# Fitting a nanobody to a TonB-dependent receptor

A protein face built from strands and flanking loops poses a mixed chemical problem when tyrosines, prolines and small residues lie beside charged groups. A binder has to cover the nonpolar surface without stripping water from charges that have no partner. Here that face belongs to a TonB-dependent receptor from Alphaproteobacteria, and the binder is a nanobody.

The target sequence, possibly a single domain: MADRFSAHADSPEAPATAPYPIVPSDTVELPQVPKGIYVGTGGDLTLRGMRGSADVTYRNLPDASYIAVRAQYVRATGTTATNLIAEA

The starting nanobody: QVQLQESGGGLEQPGGSLRLSCATSGVDVSDSFIGWYRQAPGKQRELVATFTLSGTPFYADFVEGRFTISRDNAKNTVYLQMNGLRPEDTAVYYCHALKVYWETLSYSSYWGQGTQVTVSS

Modelled complex:
Amino acid sequence: MADRFSAHADSPEAPATAPYPIVPSDTVELPQVPKGIYVGTGGDLTLRGMRGSADVTYRNLPDASYIAVRAQYVRATGTTATNLIAEA
Amino acid sequence: QVQLQESGGGLEQPGGSLRLSCATSGVDVSDSFIGWYRQAPGKQRELVATFTLSGTPFYADFVEGRFTISRDNAKNTVYLQMNGLRPEDTAVYYCHALKVYWETLSYSSYWGQGTQVTVSS
Repeated sequence: MADRFSAHADSPEAPATAPYPIVPSDTVELPQVPKGIYVGTGGDLTLRGMRGSADVTYRNLPDASYIAVRAQYVRATGTTATNLIAEA
Repeated sequence: QVQLQESGGGLEQPGGSLRLSCATSGVDVSDSFIGWYRQAPGKQRELVATFTLSGTPFYADFVEGRFTISRDNAKNTVYLQMNGLRPEDTAVYYCHALKVYWETLSYSSYWGQGTQVTVSS
């Protein structure tokens, strides 16, 4: 899965530099595409991947889980999980 | 074998302080999401604070600057300094570690036994 913005991305061996809390938004894309998302408090998570043509909803995610997905959006609609941390 | 052992819970008055400790073995605190969850009776378990994989602390909104997560990598131990305690902080506090395995894009999740924090009204 290629990162379309990779001209400015860290190398695969670079240290993680900027984990950040995700603020879900139906309209504003994530400020940086993460390597994955830590789900602090479980629930549903609706997101759009880098190459996705549509949103996908993960349902009933457990607390303290991790999703290895390169998300462009995390939507407010359809997301009930909270304390989401992007690992960029 | 991964083991997480919490200590430091107890009974406090409102406005008081407690320091929780989580001694770990079988997981490297410097290479994991590691931190604290709590569960009050009749409520869902909720994140309190965690270190991310890069070692950046993250706090749930309800903490409001009252708690501080810290760690001693040499002792493989994580702490939660809890100040300004309120009755609503009464809960069992659990240490949690999550190790990500990048080779297989998978993870392992480990929970401690919990330590009771009670803040009297």

All structures and binding effects here are computed, and none has been tested by experiment. Each candidate mutates the best design so far, and numbering runs sequentially along each chain, without an antibody scheme.

## W to L at position 102, L to I at position 105

Both mutations fall in CDR3, the nanobody's third binding loop, where W102 rests against target K35 and Y66, and L105 against target A68. Predicted binding strength seems level with the starting design, which stays.

I105 still meets A68, while L102 shifts to target E13 and binder L98 loses contact with Y66. The tryptophan appears dispensable.

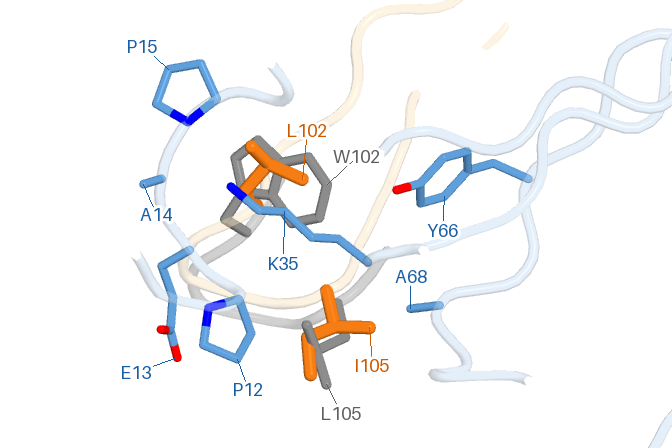
W to L at position 102 and L to I at position 105, with old side chains gray, new ones orange, and target residues, including E13, K35, Y66 and A68, blue. These views use one predicted model apiece and draw its polar contacts as dashes; the text follows the consensus of the predictions, so the two can differ.

## S to D at position 109

Consider an aspartate in place of S109, a CDR3 residue that only grazes target A64. Predicted affinity drops sharply, and the mutation is discarded.

No reliable bound arrangement emerges. The site may lack room, or enough water, for a carboxylate.

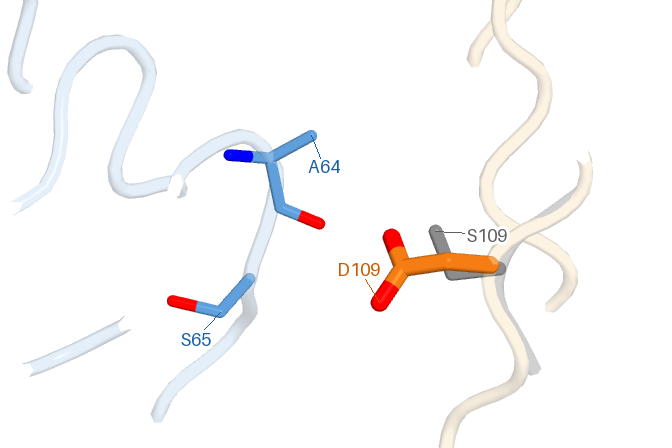
S to D at position 109, overlaid on the earlier pose beside target A64 and S65.

## S to F at position 54, Y to W at position 107

This pair enlarges S54 in CDR2, which touches target P19, and Y107 in CDR3, which lies against target S65 and Y66. The candidate is predicted to bind far less favorably than the best design so far and is dropped.

Its placement is uncertain. Either larger side chain could crowd the interface.

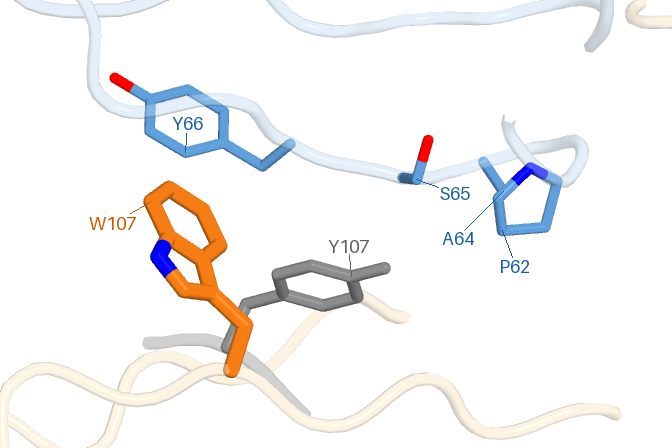
Y to W at position 107, overlaid on the earlier pose near target S65 and Y66.

## L to V at position 53, L to F at position 98

Binder L53 contacts target E87, while L98 nestles among target Y38, S65 and Y66. Grafting on valine and phenylalanine greatly loosens the modeled grip, so both leucines stay.

The resulting complex is too uncertain to read. A rigid ring may fit poorly between the tyrosines, though shortening residue 53 could also matter.

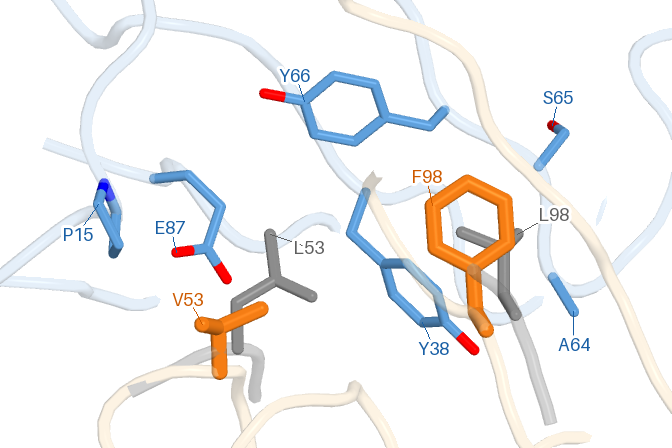
L to V at position 53 and L to F at position 98, with target Y38, S65, Y66 and E87.

## L to Y at position 105, Y to E at position 107

These mutations put a ring where L105 meets target A68 and an acid where Y107 covers target S65 and Y66. This form is predicted to grip much less tightly and is set aside.

It finds no dependable pose. Trading aromatic packing for charge is a plausible cost, but the mutations cannot be separated.

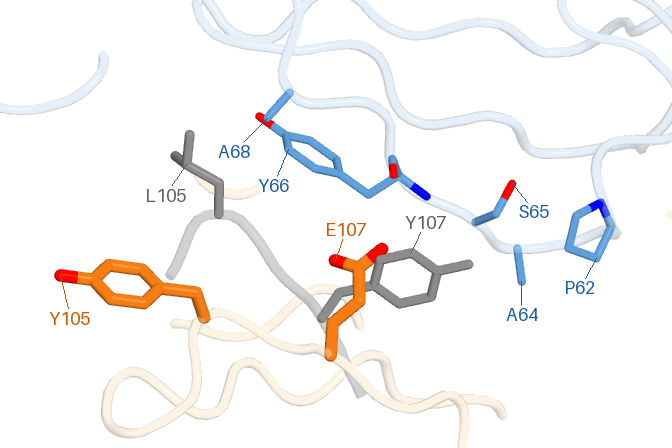
L to Y at position 105 and Y to E at position 107, overlaid on the earlier pose near target S65, Y66 and A68.

## S to F at position 54, W to F at position 102

Phenylalanine replaces both S54, beside target P19, and W102, against target K35 and Y66. The pair is expected to lower affinity and is not kept.

F54 still touches P19, and F102 retains Y66 but loses K35. Since a pose survives with F54, the earlier collapse may owe more to W107.

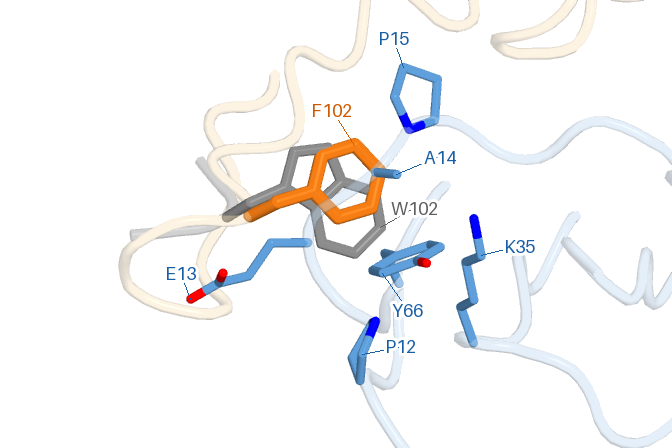
W to F at position 102, with target K35, Y66 and P12 through P15.

## F to A at position 33, S to T at position 54

F33 in CDR1 spans target Y38, Y66 and E87, and S54 meets target P19. With alanine and threonine there, computed binding seems far weaker than for the best design so far, which stands.

The new contacts cannot be assigned. Losing the broad F33 ring is the likelier cause, although it is not tested alone.

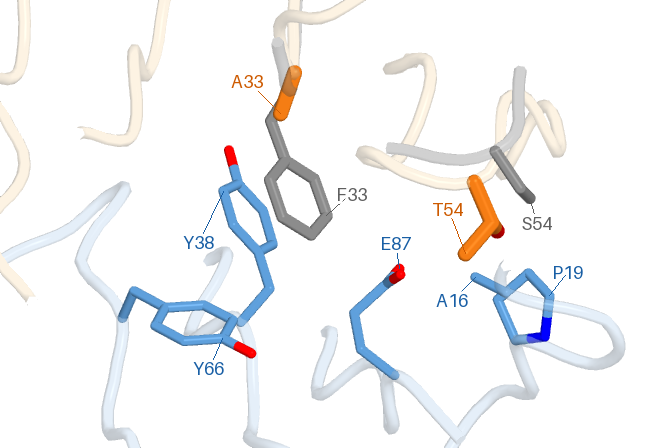
F to A at position 33 and S to T at position 54, overlaid on the earlier pose with target P19, Y38, Y66 and E87.

## L to G at position 105

Consider removing the side chain of L105, which leans on target A68. Predicted affinity rises, and this becomes the best design so far.

G105 only brushes target Y66 and A68, while binder W102 leaves Y66 and lies along target E13, A14 and P15. Glycine permits unusual backbone angles, so it may let CDR3 settle more comfortably.

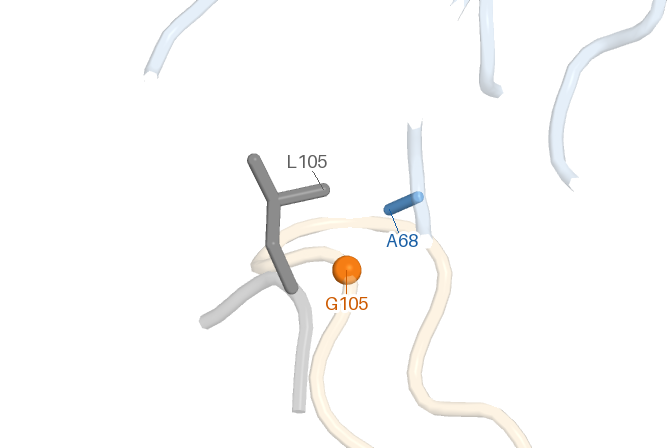
L to G at position 105, beside target A68.

## W to Y at position 102, G to A at position 105

Tyrosine replaces W102, now against target E13 through P15, and alanine adds a methyl to G105, near target Y66 and A68. This candidate is predicted to bind about as favorably as the best design so far, which is retained.

Y102 skims target K35 and Y66, and A105 skims A68. Neither position seems to need extensive packing.

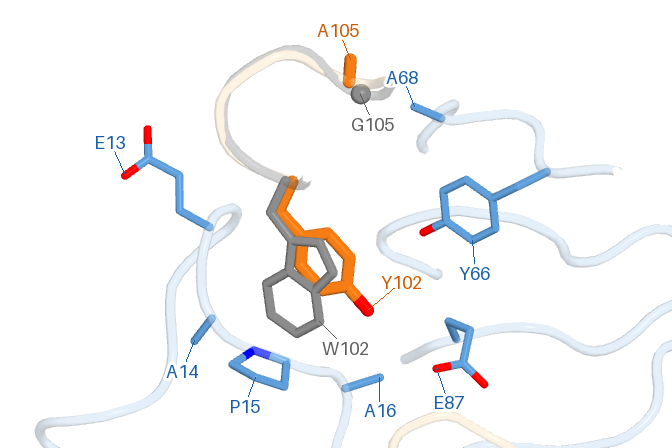
W to Y at position 102 and G to A at position 105, with target E13, P15, Y66 and A68.

## T to V at position 52, S to H at position 109

T52 in CDR2 sits against target P19 and I85, while S109 lies just within reach of target A64. Introducing valine and histidine greatly loosens the predicted grip, and neither is kept.

No trustworthy pose results. Valine removes a hydroxyl, but the earlier aspartate result casts suspicion on replacing S109.

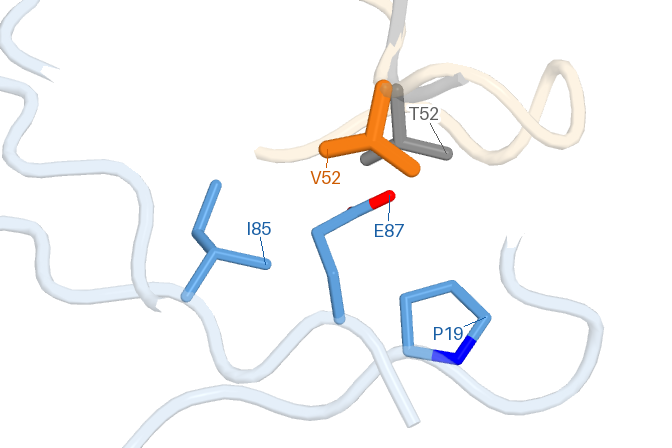
T to V at position 52, with target P19, I85 and E87.

## T to V at position 52, S to L at position 109

Valine again replaces T52 beside target P19 and I85, now with leucine replacing S109 near target A64. This form is predicted to grip far less tightly and is discarded.

Its placement is again unresolved. Acidic, aromatic and aliphatic replacements for S109 all accompany large losses, suggesting limited space, though V52 may contribute in both pairs.

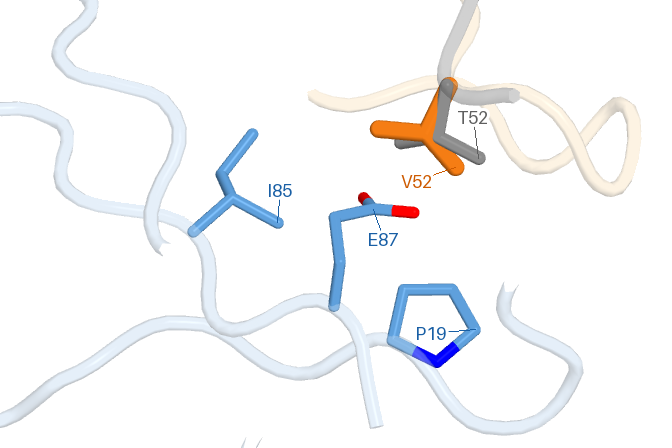
T to V at position 52, near target P19, I85 and E87.

## F to R at position 58, E to S at position 103

Binder F58 covers target P21, N83 and I85, whereas E103 hardly reaches target E13. Arginine and serine here are expected to lower affinity greatly, and both are dropped.

There is no clear bound structure to inspect. The largely nonpolar patch probably suits a phenyl ring better than arginine, but neither mutation is isolated.

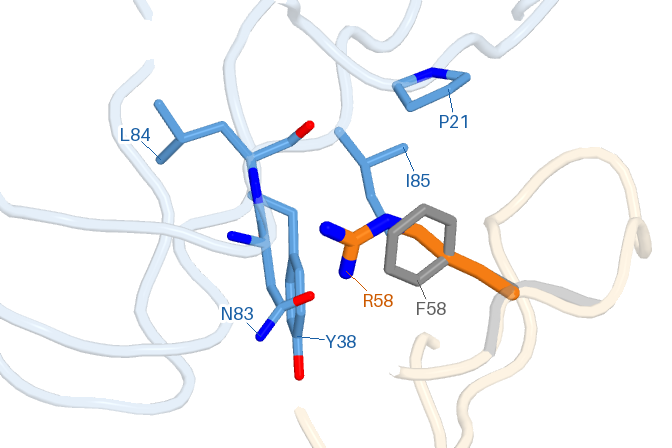
F to R at position 58, overlaid on the earlier pose with target P21, N83 and I85.

## T to D at position 52, E to R at position 103

One mutation puts an acid in place of T52, against target P19 and I85, and the other reverses the charge of E103, near target E13. Predicted binding seems stronger than for the best design so far, and both carry forward.

D52 touches target P19 and E87, bringing like charges close, and R103 has no stable partner. These contacts do not explain the gain, which might reflect longer-range electrostatics.

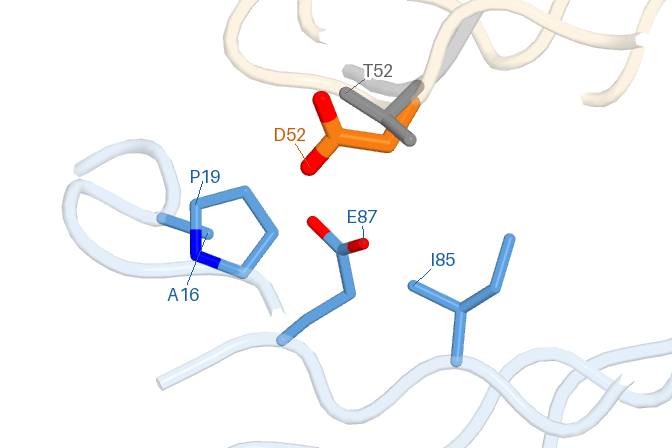
T to D at position 52, with target P19, I85 and E87.

## P to K at position 57

Consider lysine in place of P57, a CDR2 residue without lasting target contact. Computed affinity is essentially unchanged, so proline stays.

K57 also finds no partner, which may explain the indifference, although binder T50 loses its contact with target Y38.

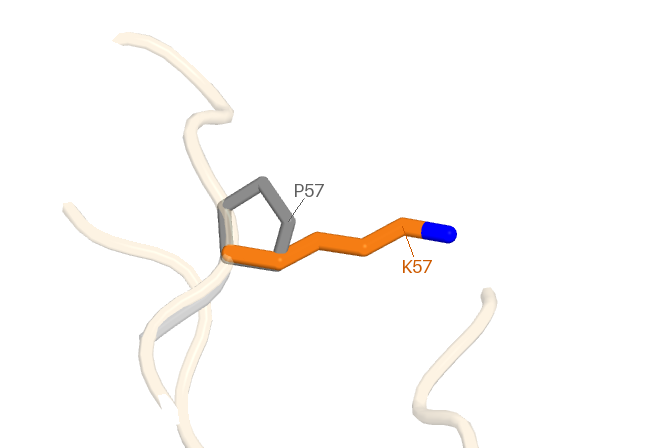
P to K at position 57, with no target residue close enough to draw.

## Y to V at position 107

Valine replaces the Y107 ring that lies across target S65 and Y66. This candidate is predicted to bind less favorably than the best design so far, and tyrosine is retained.

V107 reaches only Y66, and binder W102 loses a contact with target P12. Valine seems too short to cover the same stretch of strand.

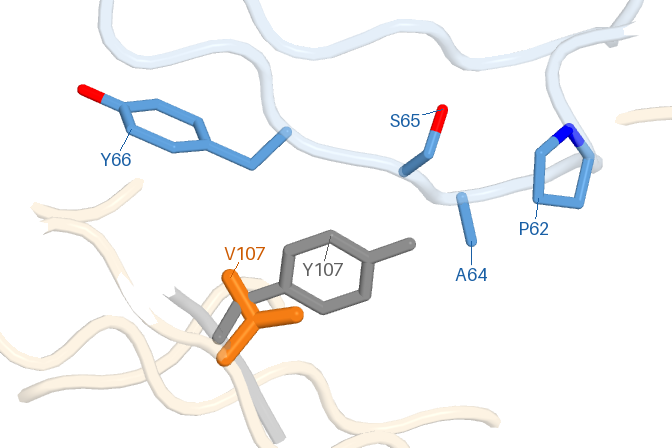
Y to V at position 107, with target S65 and Y66.

## T to V at position 56, W to E at position 102

Binder T56 touches target P19, and W102 now rests on target P12 and E13. Grafting on valine and glutamate improves the predicted grip, giving a new best design so far.

V56 keeps P19 and E102 forms a salt bridge with target K35, while binder L47 loses target G40. Both charge pairing and a more nonpolar neighbor for proline could contribute.

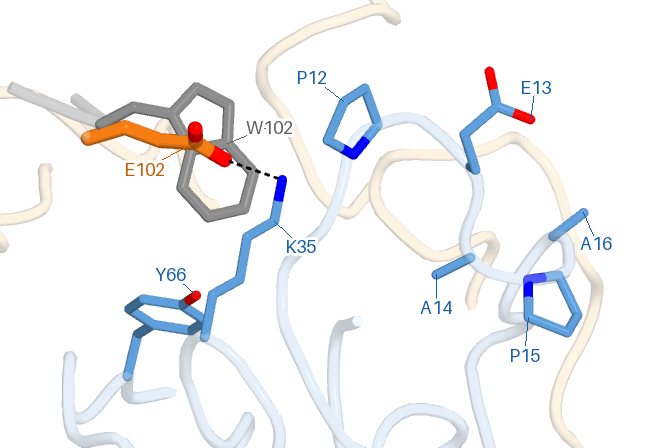
W to E at position 102, with target P12, E13, K35 and Y66.

## R to E at position 103

This mutation returns R103, which has no persistent target contact, to its original glutamate. The resulting form is predicted to grip far less tightly, so arginine stays.

No credible pose remains, so contacts offer no explanation. E103 is tolerated in earlier designs, but alongside binder D52 and E102 it may bring too much negative charge toward target E13 and E87.

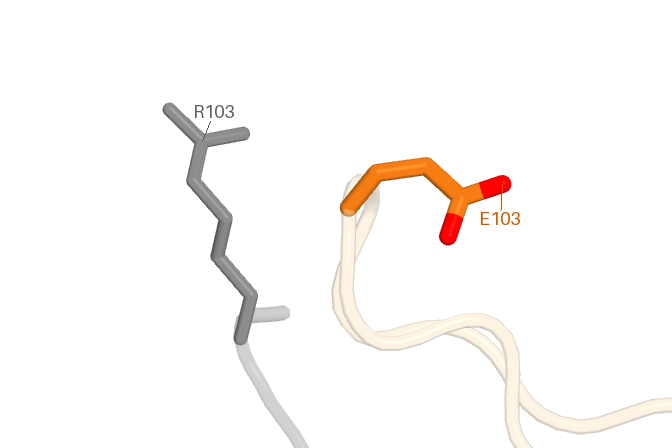
R to E at position 103, overlaid on the earlier pose, with no target residue close enough to draw.

## S to V at position 32, L to I at position 53

S32 in CDR1 makes no steady contact, while L53 leans on target E87. Valine and isoleucine here are expected to leave affinity about intact, and neither is adopted.

V32 remains unengaged and I53 only grazes E87. Binder L98 and E102 lose packing against target Y38 and K35, respectively, apparently at little cost.

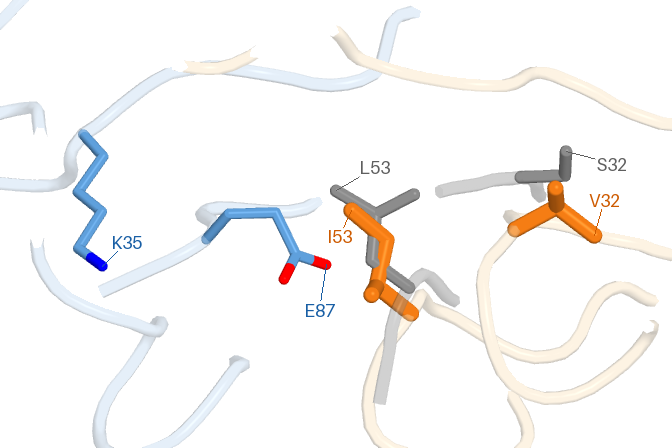
S to V at position 32 and L to I at position 53, with target K35 and E87.

## The resulting design and what the target wants

The best design overall carries T to D at position 52, T to V at position 56, W to E at position 102, E to R at position 103 and L to G at position 105. Its predicted binding is far better than the starting nanobody's, and its interface is modeled with confidence.

Its sequence: QVQLQESGGGLEQPGGSLRLSCATSGVDVSDSFIGWYRQAPGKQRELVATFDLSGVPFYADFVEGRFTISRDNAKNTVYLQMNGLRPEDTAVYYCHALKVYERTGSYSSYWGQGTQVTVSS

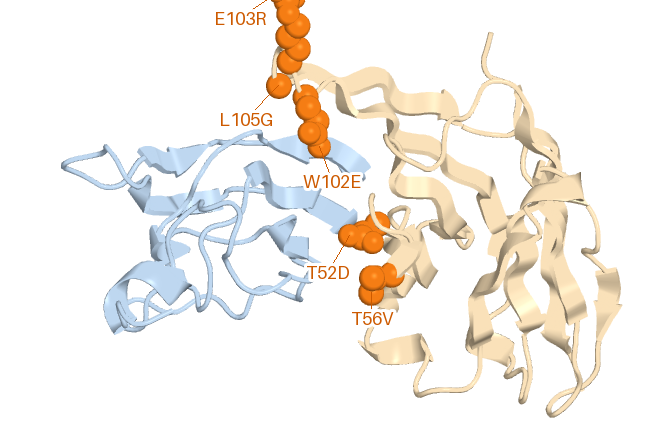
The final complex, with the target pale blue, the binder pale orange and mutated side chains as orange spheres.

The predictions favor keeping an aromatic and aliphatic core. Binder F33, L98, V100 and Y107 cover the surface around target Y38 and Y66, while F58 covers target P21 and I85. Binder Y37, never mutated here, hydrogen bonds to target Y38 and the backbone of G40 and A64, and binder H96 and W111 also rest against A64.

Around that core, they favor glycine or a similarly small residue at position 105, serine at 109, and arginine over glutamate at 103. An acid at 102 facing target K35, with valine at 56 and aspartate at 52 beside target P19, also fits, though each arrives as part of a pair. They disfavor shortening Y107, enlarging S109 and accumulating acids around position 103. On the weaker evidence of paired mutations, they also argue against removing the F33 or F58 ring or adding bulk at 98 or 107.